Reading the interface of a minibinder against a DUF302 protein

The target is a DUF302 domain-containing protein from unclassified Gammaproteobacteria: MHQYPHIFVIIFLSLFLSFHTHAHASGQNNNYEISSDKSLQDILEDIEFAMTEHNLRIVDRLHIGQAIKLRGNEDFPDYEVILYCNLTFAQKMLELDPELINTCPGRVTVRGKANSYIISAPLWPEQNTDIRLNELMHALNNQLIKIVDYAALEWSKPYEN

The starting design is a 70-residue minibinder: EEEEDLVASLFPHFAERAKREIAESDDSLEELLEKAESGARKFQELAAKFGVDPDPEDLYARLREQVLGQ

Folding the sequences together gives this model.
Amino acid sequence: MHQYPHIFVIIFLSLFLSFHTHAHASGQNNNYEISSDKSLQDILEDIEFAMTEHNLRIVDRLHIGQAIKLRGNEDFPDYEVILYCNLTFAQKMLELDPELINTCPGRVTVRGKANSYIISAPLWPEQNTDIRLNELMHALNNQLIKIVDYAALEWSKPYEN
Amino acid sequence: EEEEDLVASLFPHFAERAKREIAESDDSLEELLEKAESGARKFQELAAKFGVDPDPEDLYARLREQVLGQ
């Protein structure tokens, strides 16, 4: 009774163990994004209104795509950046981590071409060692998700059954 | 509580934009009423994500006023 079958079984089991599905869909950026076919003007208006209603002050509006088009590339896509801040949040975050000045103010962006835009908000990391940072960033991220959701909302399409 | 106030301020803004789009639209009255019903349901779904449950018939009645006032 010689053990070639037992050797094959052991090899098969080790091959099964090495066949762990580590296929993670989690390797992407921490951005919250929705596609929209609304006009750029409507998207930007809705972002700004929702930001204001969430007490996020608009700090600046950067019309990057328009600036590039004006240099002579009229077909360049639209790229818009809306910078926001809430100084109460900013003070608390900077007191906990001064390096956050590199990512404050925050932003919501819109990119694309007529009736084919992506609305995007980079989310704040919620897995910091300091739990107080995680709570602040979670609160901000909830506001950003709601802002992006509202900006993508449109009335002009029929409900799909 | 703050979510209810937020939803209450967002809906008039959403409805006002619908009013502008209706005024610019070539759609039939029937098509506009269908869009108003769809818009009310979409807004209710958004509100539900905020933990708020507005009555979709009230939302529709408000949007229907925009259509019929044009």

The site runs from a helical patch on the target, including Asp42, Glu45, Asp46, Phe49, His54, Lys146, Asp149 and Tyr150, into a loop spanning Leu153 to Tyr159. The binder meets it with its first two helices. All structures and outcomes here are model-based predictions, untested by experiment.

Each step mutates the best design so far, called the parent, and is compared with it. Mutated residues are always the binder's, and the partners they touch are the target's.

Step 1. Does S9V/L46W/K49H improve, impair or maintain binding? In helix 1, Ser9 grazes target Phe49 and Glu53. In helix 2, Leu46 rests against Asp149 and Tyr150, and Lys49 forms a salt bridge with Asp149.

Prediction: It greatly impairs binding, and no reliable complex emerges. Tryptophan may crowd the site, and mostly neutral histidine is a poor substitute in a salt bridge, but the effects cannot be separated.

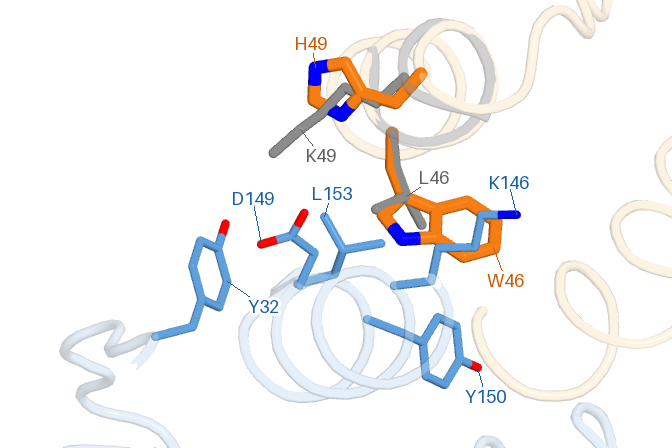
L46W and K49H near target Asp149 and Tyr150, with old side chains gray, new ones orange and target residues blue. Each close-up shows one of several predicted models, with close polar atoms joined by dashes; the discussion ignores those that don't recur across predictions.

Step 2. Leu6, in helix 1, just reaches target His54. Is it true that L6V would impair recognition?

Prediction: True, recognition suffers. Val6 lies against Lys146 instead. The shorter side chain may fill this edge of the site less well.

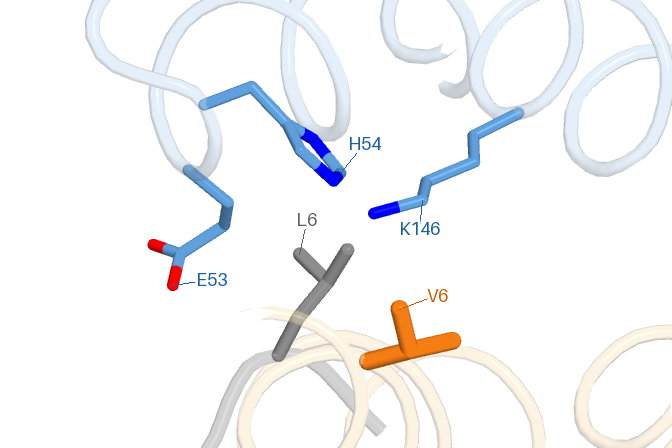
L6V with target Glu53, His54 and Lys146.

Step 3. Should K35E/K42L/E45I be considered a downgrade? In helix 2, Lys35 lies on target Trp155 and Ser156. Lys35 and Lys42 hydrogen-bond to the backbone of Ser156 and Lys157 respectively, and Glu45 bonds to Tyr159.

Prediction: Yes, a severe one, with no dependable placement. None of the new side chains can donate a hydrogen bond, which probably loosens the hold on the loop.

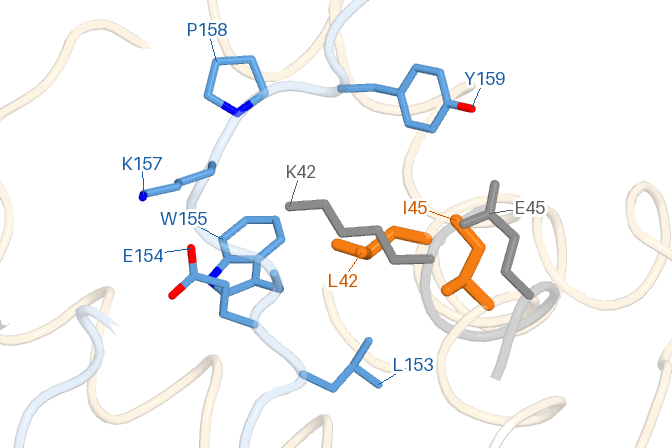
K42L and E45I, overlaid on the parent's pose, with target Lys157 and Tyr159.

Step 4. What is the likely effect of F14L/A18Y/K42D? In helix 1, Phe14 nestles among target Tyr150, Leu153, Glu154 and Trp155, while Ala18 touches Trp155. Lys42 bonds to the Lys157 backbone.

Prediction: A large loss in binding, leaving the pose uncertain. Losing an aromatic ring, crowding Trp155 and bringing an acid near Glu154 could each contribute.

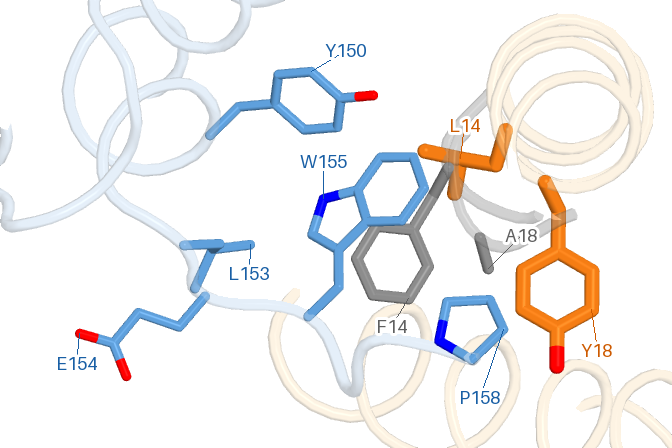
F14L and A18Y with target Tyr150, Leu153 and Trp155.

Step 5. Will H13F/I22Q/E45Y strengthen, weaken or preserve binding? His13, in helix 1, sits against target Asp46, Phe49 and Tyr150 and hydrogen-bonds to the tyrosine. Ile22 touches Trp155, and Glu45 bonds to Tyr159.

Prediction: It weakens binding sharply, and the model finds no convincing arrangement. Phenylalanine cannot make histidine's hydrogen bond, and glutamine offers Trp155 less hydrophobic surface. Either may matter.

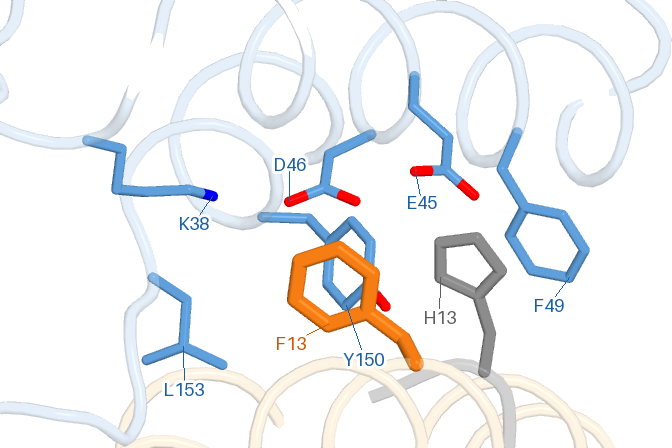
H13F, overlaid on the parent's pose, with target Asp46, Phe49 and Tyr150.

Step 6. In helix 1, Glu3 pairs with target Lys146, Leu6 skims His54, and His13 bonds to Tyr150. E3Y/L6H/H13Y would impair recognition: true or false?

Prediction: True, and badly, with no trustworthy complex. The charge pair with Lys146 is no longer possible, and tyrosine may be too long for the histidine's place.

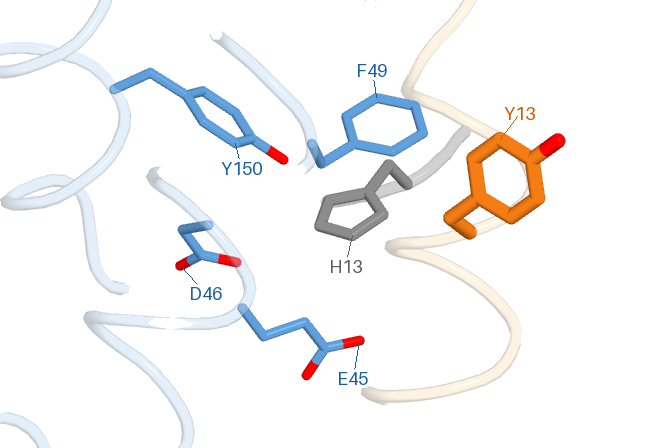
H13Y, overlaid on the parent's pose, with target Asp46, Phe49 and Tyr150.

Step 7. Is L6A/R17D/L46D a downgrade from the parent? Leu6 borders target His54, and Leu46 covers Asp149 and Tyr150. Arg17, in helix 1, forms salt bridges with Asp42 and Asp46, though it also lies near the positive Lys38.

Prediction: Yes, a major one, without a settled pose. Both new aspartates would face acidic target residues, making repulsion a plausible cause.

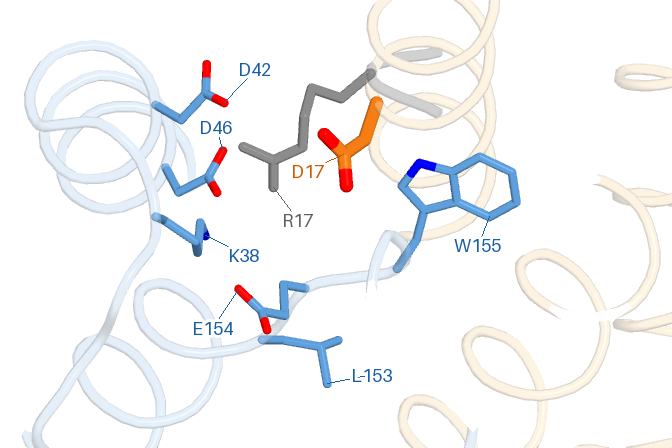
R17D, overlaid on the parent's pose, with target Lys38, Asp42 and Asp46.

Step 8. What should we expect from L10V? Leu10, in helix 1, fits against target Phe49, Ala50 and Tyr150, and its backbone hydrogen-bonds to Tyr150.

Prediction: A loss in binding. Val10 still touches both aromatic rings but gives up Ala50 and the hydrogen bond. Binder Glu2 gains a salt bridge with target Lys146, apparently too little to offset the shorter side chain.

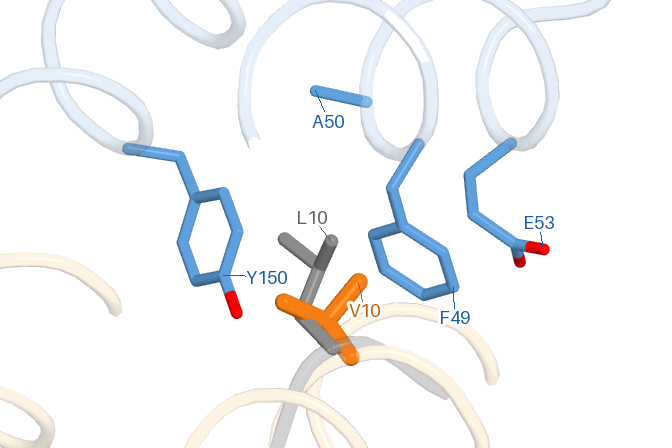
L10V with target Phe49, Ala50 and Tyr150.

Step 9. Does S9P/L32A/K35R help, harm or maintain binding? Ser9 is just within reach of target Phe49 and Glu53. In helix 2, Leu32 touches Trp155, and Lys35 lies along Trp155 and Ser156.

Prediction: It does great harm. Pro9 touches Glu53 and Arg35 extends to Lys157 and Pro158, but Ala32 loses contact. Binder Ser38 also loses its bonds to the loop backbone, and binder Arg41 leaves target Tyr159. The loop's altered fit, or proline disturbing helix 1, may outweigh the added contacts.

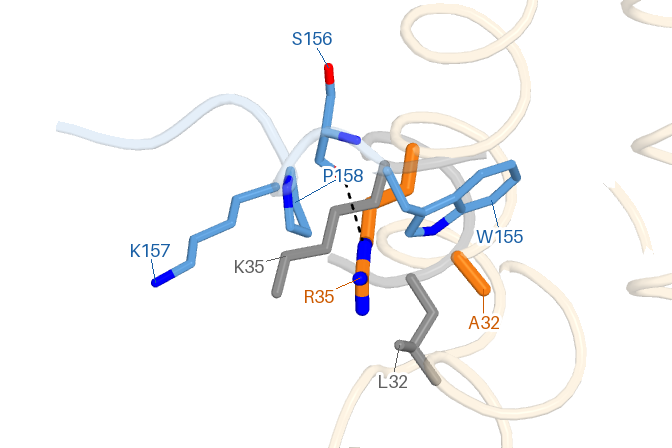
K35R and L32A with target Trp155, Ser156, Lys157 and Pro158.

Step 10. Leu6 lightly touches target His54, Phe14 sits between Tyr150 and Trp155, and Lys42 bonds to the Lys157 backbone. Would L6M/F14I/K42L impair recognition?

Prediction: Yes, drastically, and the binder's position becomes unclear. As in step 4, an aromatic ring and a hydrogen-bond donor go together, so neither can be singled out.

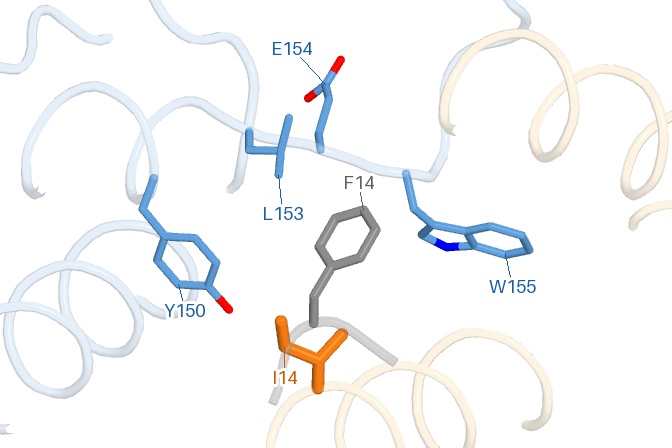
F14I, overlaid on the parent's pose, with target Tyr150, Leu153 and Trp155.

Step 11. Would R20V/A36L/R41L count as a downgrade? Arg20, in helix 1, forms a salt bridge with target Glu45. In helix 2, Ala36 brushes Trp155 and Arg41 leans on Tyr159.

Prediction: Yes, a steep one, with no credible docking. Removing arginines may weaken attraction to this acidic site, and Leu36 may crowd Trp155.

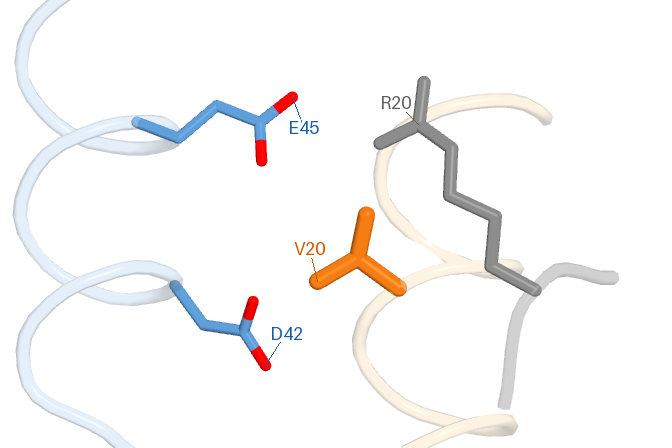
R20V, overlaid on the parent's pose, with target Asp42 and Glu45.

Step 12. What is S9M/F43M/L46V likely to do? Ser9 borders target Phe49 and Glu53. In helix 2, Phe43 touches Leu153, and Leu46 touches Asp149 and Tyr150.

Prediction: Binding falls heavily, and no pose is well supported. The helix 2 replacements stay hydrophobic, so shape may matter as well as greasiness, though Met9 could share the blame.

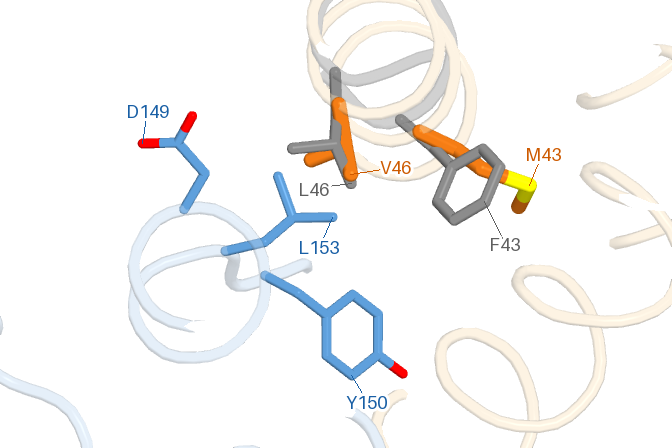
L46V and F43M, overlaid on the parent's pose, with target Asp149, Tyr150 and Leu153.

Step 13. Does L10D/R17Q/F43Y raise, lower or maintain affinity? Leu10 sits on target Phe49, Ala50 and Tyr150, Arg17 pairs with Asp42 and Asp46, and Phe43 meets Leu153.

Prediction: It lowers affinity greatly, yielding no reliable structure for the pair. Aspartate would put charge on a hydrophobic patch, while glutamine cannot form salt bridges. Both are plausible costs.

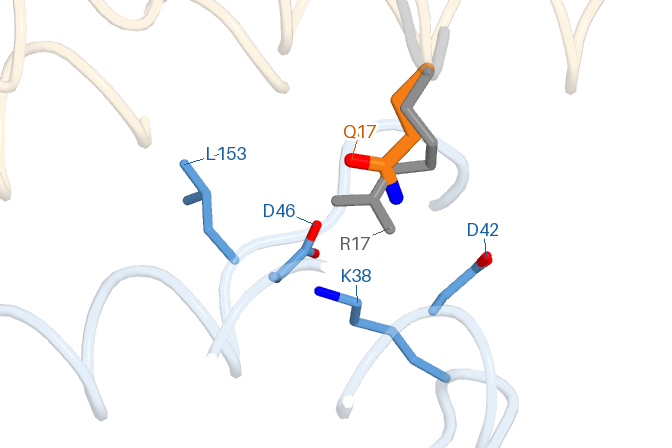
R17Q, overlaid on the parent's pose, with target Asp42 and Asp46.

Step 14. Leu10 contacts target Phe49, Ala50 and Tyr150. Is it true that L10A would impair recognition?

Prediction: True, recognition declines. Ala10 keeps its contact and backbone hydrogen bond with Tyr150 but reaches neither Phe49 nor Ala50. Together with L10V, this suggests that leucine's bulk matters and the hydrogen bond alone is insufficient.

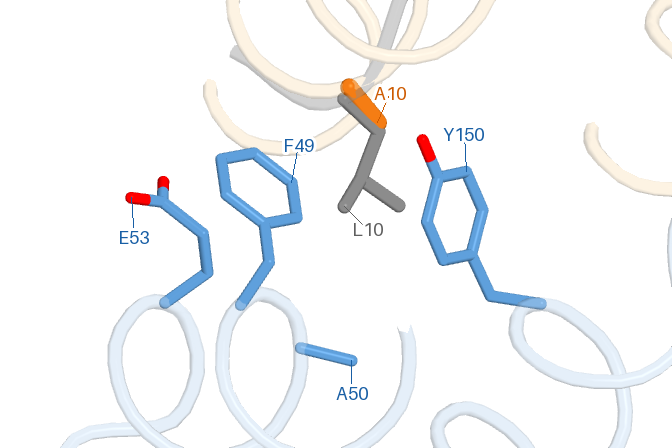
L10A with target Phe49, Ala50 and Tyr150.

Step 15. Should F50Y be considered a downgrade? Phe50, in helix 2, rests against target Lys146.

Prediction: No, an upgrade, and it becomes the parent. Tyr50 keeps that contact. Elsewhere, binder Ala36 and Leu63 settle against target Trp155 and binder Lys42 pairs with Glu154, while binder Glu45 loses its bond to Tyr159. The hydroxyl may suit this polar edge, but the local contacts do not explain the gain.

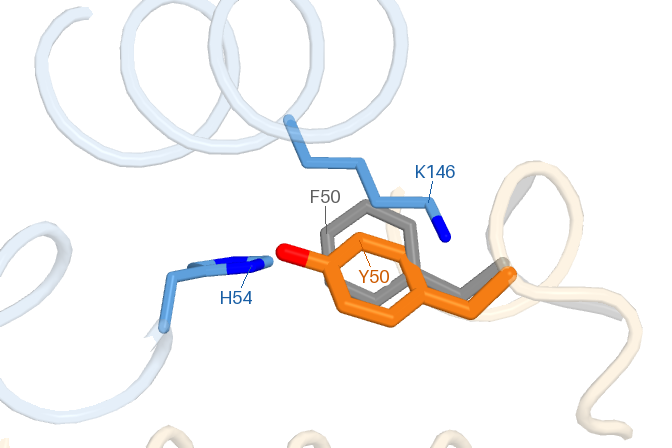
F50Y with target His54 and Lys146.

Step 16. What is the likely effect of L6I? In the new parent, Leu6 lies against target Glu53 and His54.

Prediction: A gain in binding, and the mutation is carried forward. Ile6 keeps the same partners. Binder Tyr50 now hydrogen-bonds to target His54, and the binder's Lys42 and Lys49 add contacts with Glu154 and Asp149, although some packing on Leu153 and Trp155 disappears. Isoleucine branches like valine but keeps leucine's size, so volume and shape together may set the fit.

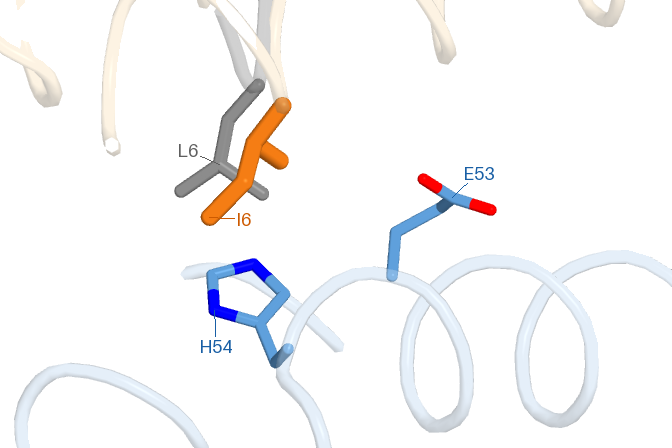
L6I with target Glu53 and His54.

Step 17. Does F14Q improve, impair or maintain binding? Phe14 touches target Tyr150, Leu153, Glu154 and Trp155, with a backbone hydrogen bond to Tyr150.

Prediction: It impairs binding, so the parent stays. Gln14 hydrogen-bonds to Asp46 and Tyr150 and still touches Leu153, but leaves Glu154 and Trp155. Binder Lys42 also loses its salt bridge to Glu154. The new polar bonds probably cannot replace the ring's packing.

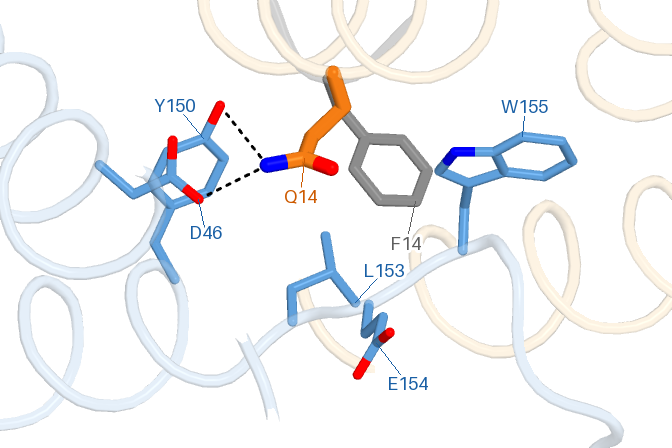
F14Q with target Asp46, Tyr150, Leu153 and Trp155.

Step 18. Glu21, in helix 1, hydrogen-bonds to target Trp155 but sits near the like-charged Asp42. Ser38 bonds to the backbone of Lys157 and Tyr159 and touches Pro158. Lys42 bonds to the backbone of Glu154 and Lys157, pairs with Glu154's charge and touches Tyr159. E21D/S38N/K42H would impair recognition: true or false?

Prediction: False, recognition improves, and all three mutations are kept. Asp21 holds Trp155 without approaching Asp42. Asn38 gives up the backbone bonds and lies on Pro158 and Tyr159. His42 loses Glu154 but bonds to the Lys157 and Pro158 backbone, resting against Lys157 and Tyr159. Less repulsion and a closer loop fit may both help, though no mutation can be credited alone.

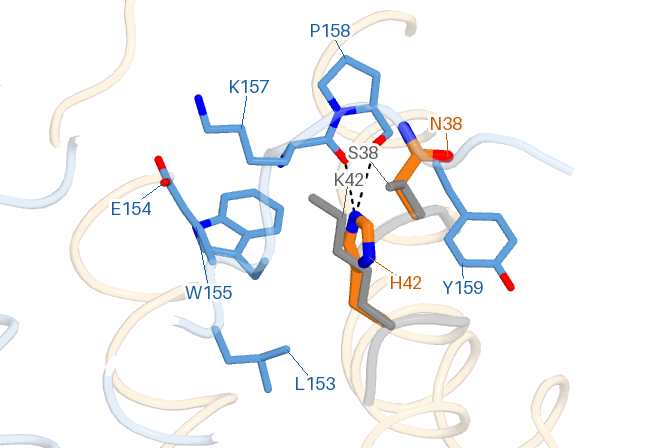
K42H and S38N with target Lys157, Pro158 and Tyr159.

Step 19. Is E2Q/H13N/N38D a downgrade? Glu2 grazes target Asn55, His13 sits against Asp46 and Phe49 while bonding to Tyr150, and Asn38 touches Pro158 and Tyr159.

Prediction: Yes, a large one. Gln2 has no lasting partner, Asn13 bonds to Asp46 and Tyr150 while touching Phe49, and Asp38 adds a bond to the Tyr159 backbone. These contacts do not account for the drop, although losing histidine's ring or adding charge beside the loop might.

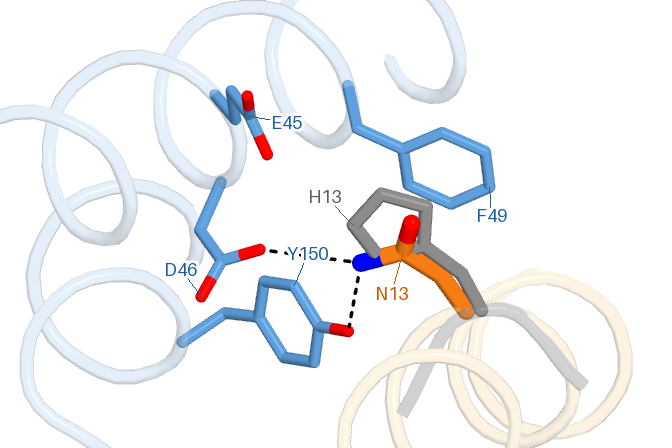
H13N with target Asp46, Phe49 and Tyr150.

The best design overall comes from step 18 and carries L6I/E21D/S38N/K42H/F50Y. It is predicted to bind far better than the start, with a confidently modelled interface.

Its sequence is: EEEEDIVASLFPHFAERAKRDIAESDDSLEELLEKAENGARHFQELAAKYGVDPDPEDLYARLREQVLGQ

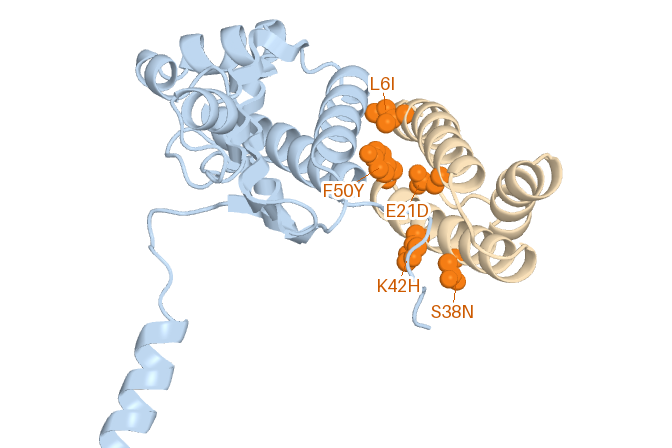
The final complex, with the target pale blue, the binder pale orange and side chains that differ from the start as orange spheres.

What does this target want? The predictions favor substantial hydrophobic side chains around target Phe49, Tyr150, Leu153 and Trp155. Single mutations support leucine at binder position 10 and phenylalanine at 14. At the edge near target His54, they favor isoleucine at 6 and tyrosine at 50.

The remaining preferences rest on modelled contacts and combined mutations, so they are less certain. Binder His13 and Leu46 lie against target Tyr150, while binder Ala18, Asp21, Ile22 and Lys35 surround Trp155. The target's acids appear to want positive partners: binder Arg17 and Arg20 for the Asp42, Glu45 and Asp46 patch, and binder Lys49 for Asp149. The loop suits polar side chains that can also pack, such as binder Asn38 and the hydrogen-bond donor His42.

The predictions argue against shrinking positions 6 and 10, trading the ring at 14 for hydrogen bonds, placing acids opposite the target's acids, and stripping away the donors that hold the loop backbone.